# Fitting an antibody to a DUF1827 protein

A proline sits on one strand of the DUF1827 family protein from Latilactobacillus, in a neighborhood rich in threonines and acidic side chains. This protein was the target for an antibody Fv, and the sequence used may be just one domain of it.

Target sequence: MRLINITNSYHRLVTQQLATTKADYVSVYSLGKTTVLFTRSSKTREILLKNDKRHIQQAEIDFVLKELVDIDSTDDVEILNDGSLVEITIPTPSTTAS

Starting Fv: VH: QVQLQESGAEVMKPGASVKISCKATGYKFTKYWMEWVKQRPGHGLEWIGEIDPGKGTAYYNEKFKGKATFTADTSSNTAYMQLSSLTSEDSAVYYCARFTASGLYWGQGTTLTVSS VL: DIELTQSPATLSVTPGDSVSLSCRASQSVSTKLHWYQQKSHESPRLLIKYISRRNSGIPSRFSGSGSGTDFTLSINSVETEDFGMYFCQQQYSNPITFGGGTKLEIK

In silico complex, binder last:
């Protein structure tokens, strides 16, 4: 599996996400046919996985957590799995937005 | 098991300062932001601000800048909020709350009464 | 700031009644909308997270629904221990904001 940065193709979504969430950083990736939205703020890192054709696989979830977030066994991770849409939230105090 | 134990109720005179403590147990204190919330009848719940306990970085709601000051002591796993120049408007219940991915985990609250 | 407006301010009901509490956000909060119960002289208790997911140990008579800016907490067949304050909270963006609350009281 491989993440391909496609942020430039999603400039409207990125601009809207930055404005509405007041995030430090927003990026978009393709993981095969799965689209990955990464949003980083001072309090959270958020990953949204979406696939229009099938359910998100556990291997995709595990891969994005490994590649986009440095998680250890003590991290509080919330995963809202809605089949073709998965939302992952990781709280982090490591970087401030302002 | 996670617990946030706040300091006991305070009765203060106008113009004084007070420091409310929030002792955290059952989790890694520096991994989570600590939130502070004010509750008054008729004004509901108001977010005062937050502190990163590991770095000591604090952010304040504009309404409370100059009123509240946050600190954290990682050796005792205790967060503190100091309120300065107390007035009757500062009489409230004050909560510390751990920020989590699934909402807030609340302390038991500290009642502050400011009376002349 | 994202304003959360709850209605009604007070619901007076008899045990066994079913009720719905409204929370409206001034702009989208995505899925980051949570519901709390607060009884007199107690700290808030998390009921519903992410709009519709019951927290561990919360009875099935509590449910949440909605999307975007309109959210509802429903209580099917209110029990005597359910009386108290209910409020919504968003953590989509800072500042964290809360609804003004709905008081559920015995008729």
């Amino acid at each position: 599996m491989r993440l391909i940065n496609i942020t430039n193709s999603y400039h409207r979504l990125v601009t809207q996400q930055l404005a509405t969430t007041k995030a430090d950083y927003v990026s978009v990736y393709s993981l095969g046919k799965t689209t990955v939205l990464f949003t980083r703020s001072s309090k959270t890192r958020e990953i949204l996985l979406k696939n229009d054709k099938r359910h998100i696989q556990q291997a995709e979830i595990d891969f994005v957590l490994k590649e986009l977030v440095d998680i250890d066994s003590t991290d509080d991770v919330e995963i809202l799995n809605d089949g073709s849409l998965v939302e992952i939230t990781i709280p982090t105090p490591s970087t401030t937005a302002s | 098991q996670v617990q946030l134990q706040e300091s006991g109720a305070e009765v203060m005179k106008p113009g004084a300062s007070v420091k409310i403590s929030c002792k955290a147990t059952g989790y890694k204190f520096t991994k989570y932001w600590m939130e502070w919330v004010k509750q008054r009848p008729g004004h509901g719940l108001e977010w005062i601000g937050e502190i990163d306990p590991g770095k000591g970085t604090a952010y304040y709601n504009e309404k409370f800048k100059g009123k509240a000051t946050f600190t954290a002591d990682t050796s005792s796993n205790t967060a503190y909020m100091q309120l300065s120049s107390l007035t009757s408007e500062d009489s409230a219940v004050y909560y510390c709350a751990r920020f989590t991915a699934s909402g807030l985990y609340w302390g038991q609250g500290t009642t502050l009464t400011v009376s002349s | 700031d994202i304003e959360l407006t709850q209605s009604p301010a007070t619901l007076s009901v008899t045990p066994g009644d079913s009720v719905s509490l409204s929370c409206r956000a001034s702009q989208s909060v995505s899925t980051k909308l949570h519901w709390y119960q607060q009884k007199s002289h107690e700290s808030p208790r998390l009921l519903i997270k992410y709009i519709s997911r019951r927290n561990s140990g919360i009875p099935s008579r509590f449910s949440g629904s909605g999307s975007g800016t309109d959210f509802t907490l429903s209580i099917n067949s209110v029990e005597t221990e359910d009386f108290g304050m209910y409020f919504c909270q968003q953590q989509y963006s800072n500042p964290i904001t809360f609804g003004g609350g709905t008081k559920l009281e015995i008729k």

HC and LC mark the heavy and light chains, each numbered sequentially and not by an antibody scheme. All structures and outcomes here came from computation, with nothing measured at the bench. Each trial was compared with the parent, the best design up to that point. The first parent had no reliable position on the target.

## Trial 1: HC E50L/T100K/A101Q

HC E50L/T100K/A101Q came out behind in the prediction. It removed an acid from CDR-H2 and put longer polar side chains into CDR-H3. Neither parent nor variant docked convincingly, so no contacts could explain the difference.

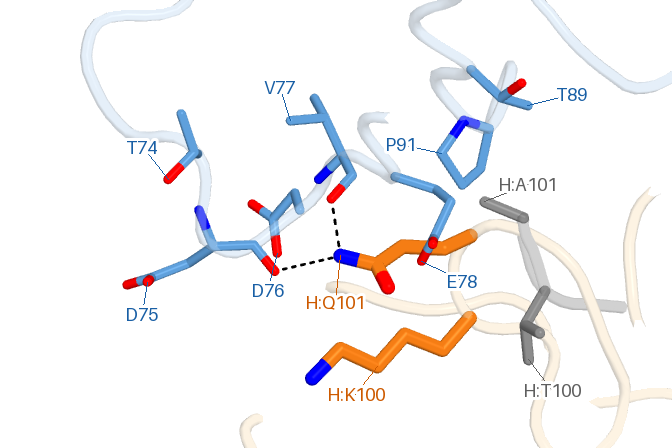
HC A101Q and T100K near target D76, E78 and P91, with old side chains gray, new ones orange and target residues blue. Dashes in these pictures mark polar contacts in a single prediction; only those that persist from model to model count as bonds in the text.

## Trial 2: HC A101P/S102L and LC I96T

The calculation disfavored HC A101P/S102L with LC I96T. Proline restricts the CDR-H3 backbone and leucine adds nonpolar bulk, while threonine makes CDR-L3 more polar. The binding mode remained uncertain.

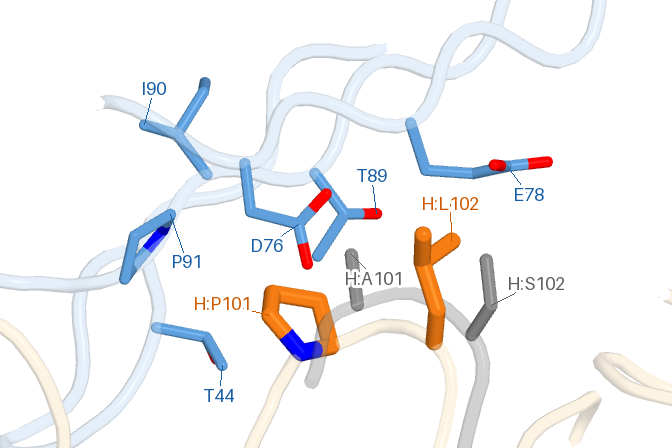
HC A101P and S102L beside target D76, E78, T89 and P91.

## Trial 3: HC W33M/E50L and LC Y50R

HC W33M/E50L with LC Y50R was predicted to be deleterious. Aromatic rings left CDR-H1 and CDR-L2, and the net charge became more positive. That might seem to suit an acidic target, but no dependable pose emerged.

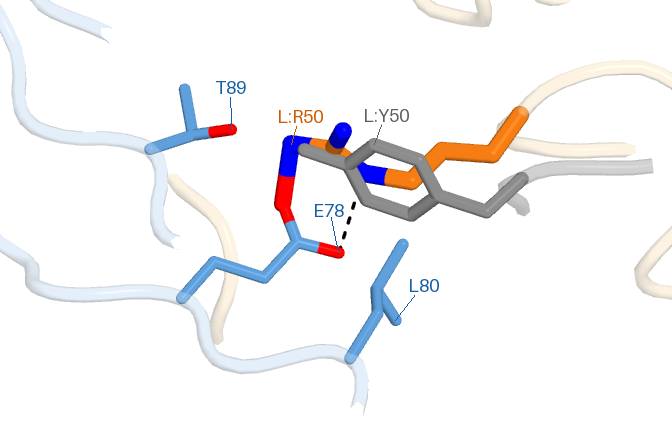
LC Y50R with target E78, L80 and T89.

## Trial 4: HC T30S and LC T31L/N94L

Combining HC T30S with LC T31L/N94L put the design behind in the prediction. Leucines replaced hydrogen-bonding side chains in CDR-L1 and CDR-L3, and CDR-H1 lost a methyl group. With the interface unresolved, the cause was unclear.

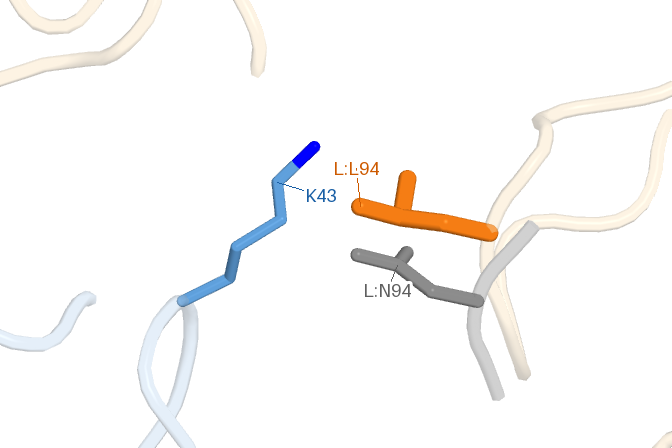
LC N94L next to target K43.

## Trial 5: HC Y59F and LC K32Y

HC Y59F with LC K32Y was disfavored by the calculation. CDR-H2 lost a hydroxyl, and CDR-L1 traded a positive charge for a ring. Again there were no trustworthy contacts to compare.

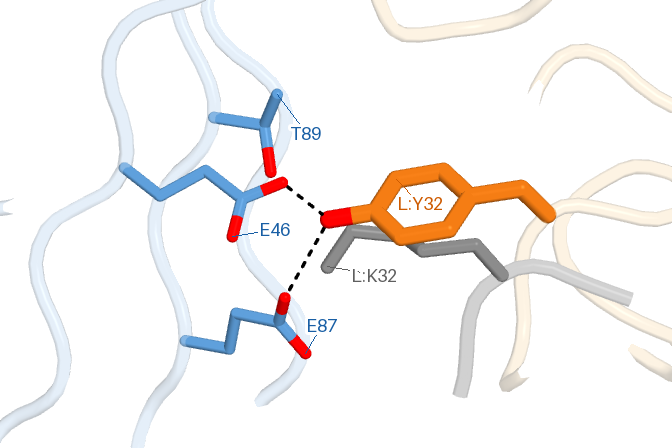
LC K32Y facing target E46, E87 and T89.

## Trial 6: HC Y59V/S102V and LC K32S

For HC Y59V/S102V with LC K32S, the predicted effect was deleterious. The side chains at HC 59 and LC 32 shrank, and CDR-H3 swapped a hydroxyl for a nonpolar branch. The Fv still lacked a clear placement.

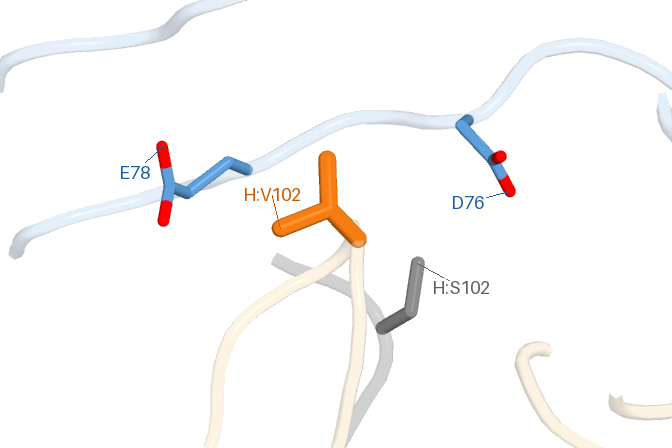
HC S102V near target D76 and E78, with the old binder overlaid on the new pose.

## Trial 7: HC W33A/F99T/A101V

HC W33A/F99T/A101V came out behind the parent in the prediction. It removed large rings from CDR-H1 and CDR-H3 and slightly enlarged position 101. The pose was too uncertain to assign blame.

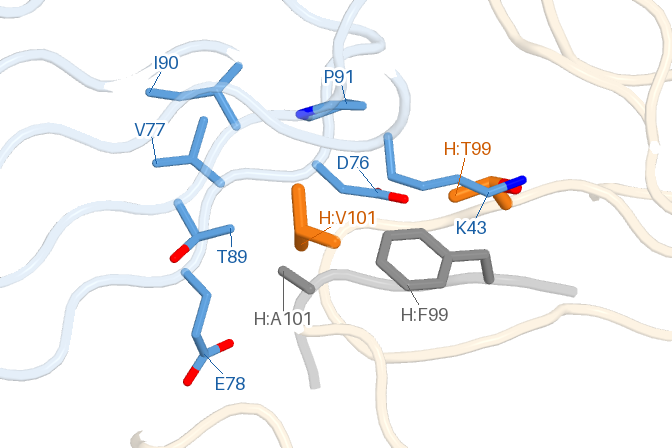
HC A101V and F99T with target K43, D76, T89 and P91.

## Trial 8: HC Y32R/A101D and LC Y92R

The calculation went against HC Y32R/A101D with LC Y92R. Charges entered CDR-H1, CDR-H3 and CDR-L3, but no credible interface formed to explain the result. The starting Fv remained the parent.

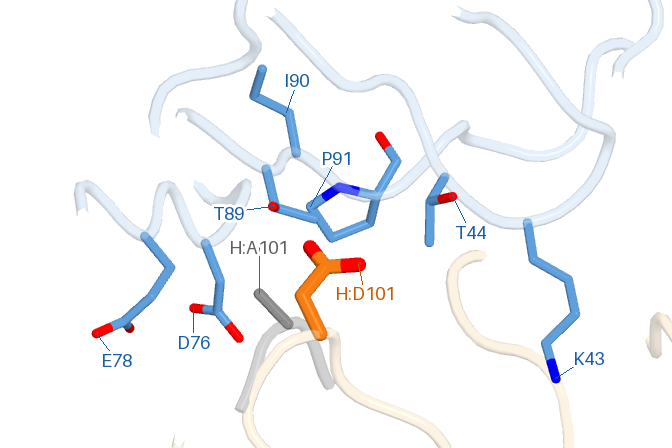
HC A101D among target K43, D76, E78 and P91.

## Trial 9: HC A101V and LC Y92L

HC A101V with LC Y92L came out far ahead in the prediction, and both mutations were carried forward. The Fv now had a defined pose. HC V101 in CDR-H3 lay against target D76, V77, T89, I90 and P91, and made a backbone hydrogen bond to D76. LC L92 in CDR-L3 had no consistent contact.

Valine's compact, nonpolar branch plausibly fills this patch better than alanine. Still, the same valine had not rescued trial 7, so context mattered, and removing the LC tyrosine may have contributed.

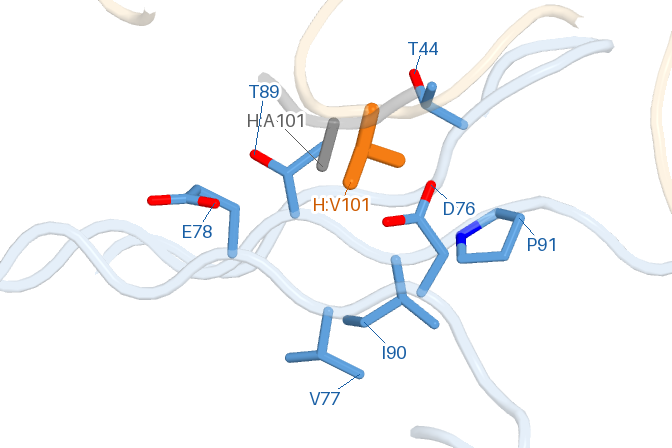
HC A101V with target D76, V77, T89, I90 and P91.

## Trial 10: HC V101L and LC L92F/N94L

HC V101L with LC L92F/N94L was predicted to be strongly deleterious. The defined pose vanished, taking with it the HC V101 packing and a hydrogen bond from LC N94 to target K43. Leucine may be too long at HC 101, and its side chain cannot accept a hydrogen bond at LC 94. The ring restored at LC 92 was another suspect.

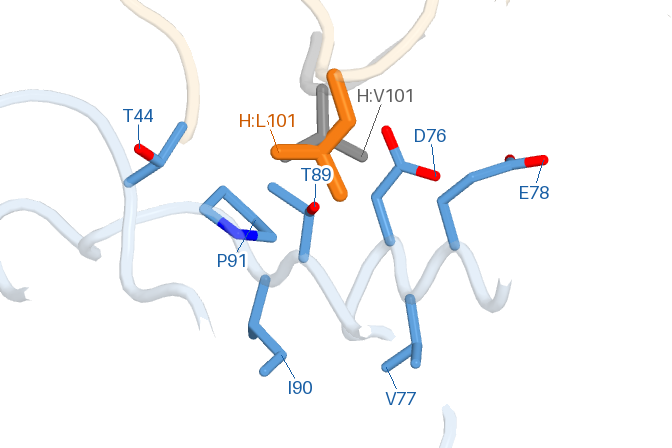
HC V101L beside target D76, V77, T89 and P91.

## Trial 11: HC T30K/F99Q and LC N94S

The calculation disfavored HC T30K/F99Q with LC N94S. HC 30 kept its backbone hydrogen bond to target S94, and LC S94 still bonded to target K43. HC Q99 touched K43 but lost the phenylalanine's contact with target T44.

Elsewhere, HC K28 gained a salt bridge to target D72, while HC K31 lost its hydrogen bond to T74. Target K43 lost both its salt bridge with HC E35 and its packing with HC E50. Those indirect losses may have outweighed the gain.

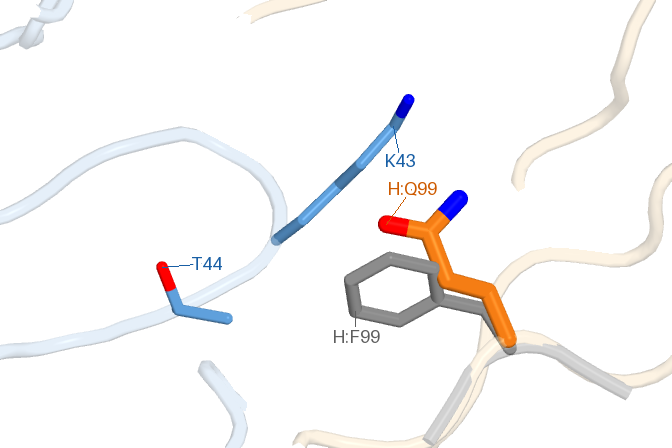
HC F99Q with target K43 and T44.

## Trial 12: HC D52N/V101T and LC I96G

HC D52N/V101T with LC I96G fell behind in the prediction. Threonine at HC 101 still lay against target T89, I90 and P91, but lost D76 and V77, including the backbone hydrogen bond. It has nearly valine's shape, so its hydroxyl may suit this patch less well than a methyl.

In CDR-H2, HC N52 merely grazed target S94, where aspartate had made a hydrogen bond. LC G96 gave up a faint contact with target K43. New hydrogen bonds from LC K32 to target T89 and from the LC N94 backbone to K22 evidently did not compensate.

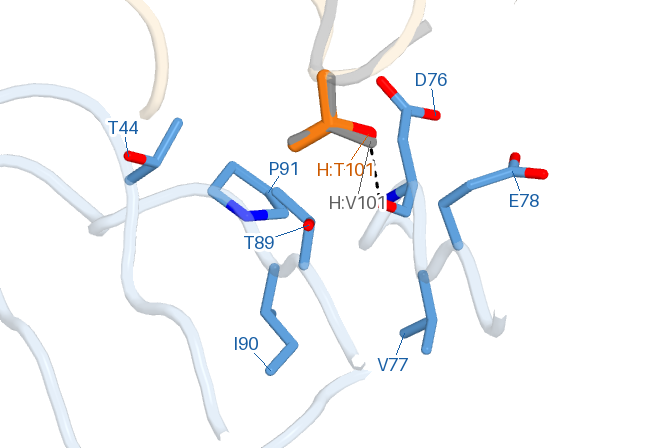
HC V101T against target D76, V77, T89, I90 and P91.

## Trial 13: HC T30I and LC T31Y

The predicted effect of HC T30I with LC T31Y was deleterious. HC I30 touched target T96 but dropped the backbone hydrogen bond to S94. LC T31 had packed against target L80 and hydrogen-bonded to E87, whereas tyrosine only rested on E87. Bonds from HC K31 to target T74 and from LC N94 to K43 also disappeared. Trading polar pairings for bulk was probably a poor exchange.

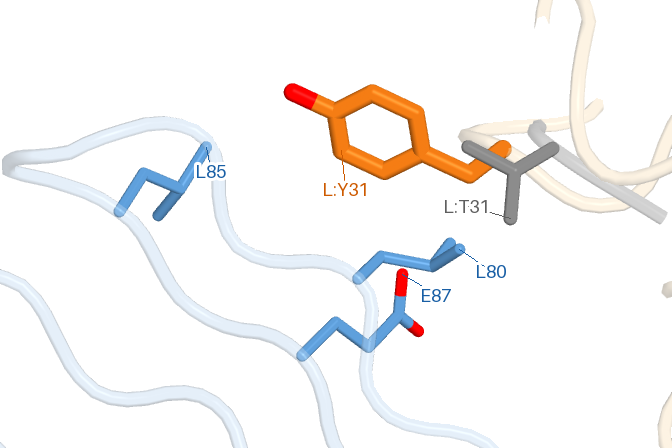
LC T31Y near target L80, L85 and E87.

## Trial 14: HC Y32H and LC T31N/I96V

HC Y32H with LC T31N/I96V was favored by the calculation and became the parent. HC H32 stayed against target D76 but lost the tyrosine's contact with P91 and its hydrogen bond to the T74 backbone. LC N31 kept the bond to target E87 while leaving L80. LC V96 packed against target K43, which isoleucine had only brushed.

The pose also shifted. HC W33, D52 and T57 settled against target S94, HC W33 and E50 stopped packing against K43, and HC K31 lost its bond to T74. The gain may reflect this overall reseating more than any single side chain.

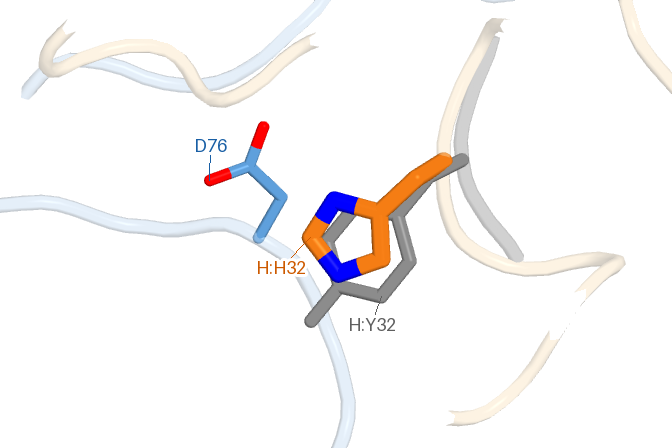
HC Y32H beside target D76, with the old binder overlaid on the new pose.

## Trial 15: HC K28T/W33A/F99A

HC K28T/W33A/F99A was predicted to be beneficial and was kept. HC 28 grazed target T74 both before and after. HC A33 lost the tryptophan's contact with target S94, and HC A99 left K43 and only brushed D76.

The gains came elsewhere. HC K31 packed against target D75, LC S28 hydrogen-bonded to the T20 backbone, and framework residue LC K49 formed a salt bridge with E78. Meanwhile, HC T57 stopped packing against target S94, LC K32 left T89, and LC N94 lost a backbone bond to S42. Removing the rings may have let the loops settle differently, although similar trimming had not helped the different parent in trial 7.

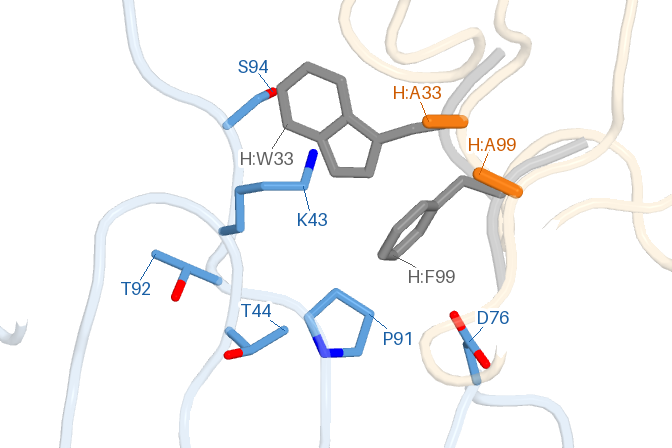
HC F99A and W33A with target K43, D76, P91 and S94.

## What the target wants

The best design came from trial 15 and carried HC K28T/Y32H/W33A/F99A/A101V and LC T31N/Y92L/I96V. It came out far ahead of the start in the prediction, with a confidently modelled interface.

Final Fv: VH: QVQLQESGAEVMKPGASVKISCKATGYTFTKHAMEWVKQRPGHGLEWIGEIDPGKGTAYYNEKFKGKATFTADTSSNTAYMQLSSLTSEDSAVYYCARATVSGLYWGQGTTLTVSS VL: DIELTQSPATLSVTPGDSVSLSCRASQSVSNKLHWYQQKSHESPRLLIKYISRRNSGIPSRFSGSGSGTDFTLSINSVETEDFGMYFCQQQLSNPVTFGGGTKLEIK

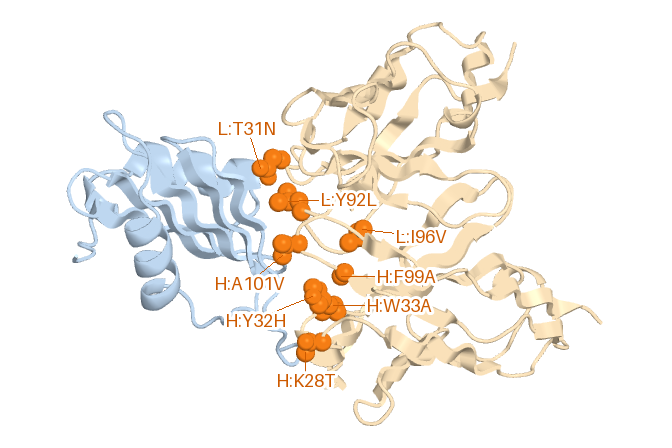
The whole final complex, with the target pale blue, the binder pale orange and side chains that differ from the start as orange spheres.

The predictions favor a compact, nonpolar side chain at HC 101, where valine rested on target D76, V77, E78 and T89 through P91. Nonpolar contact also came from LC Y50 on target L80 and LC L92 on T21 and K22.

Around these, the model favors complementary charges. HC K31 paired with target D72 and D75, LC K32 with E46 and E87, LC K49 with E78, and LC R53 with D82. Target K43 called for the opposite charge, supplied by HC E50.

Small polar side chains suited the remaining partners: LC N94 for target K43, LC N31 for E87, HC S102 for E78, and HC D52 and T57 for S94.

The predictions argue against leucine or threonine in place of HC V101, and against bulky replacements at LC 31 or LC 94. The rings at HC 33 and 99 were dispensable once a pose was established. Because every trial combined mutations, these preferences remain inferences about each position.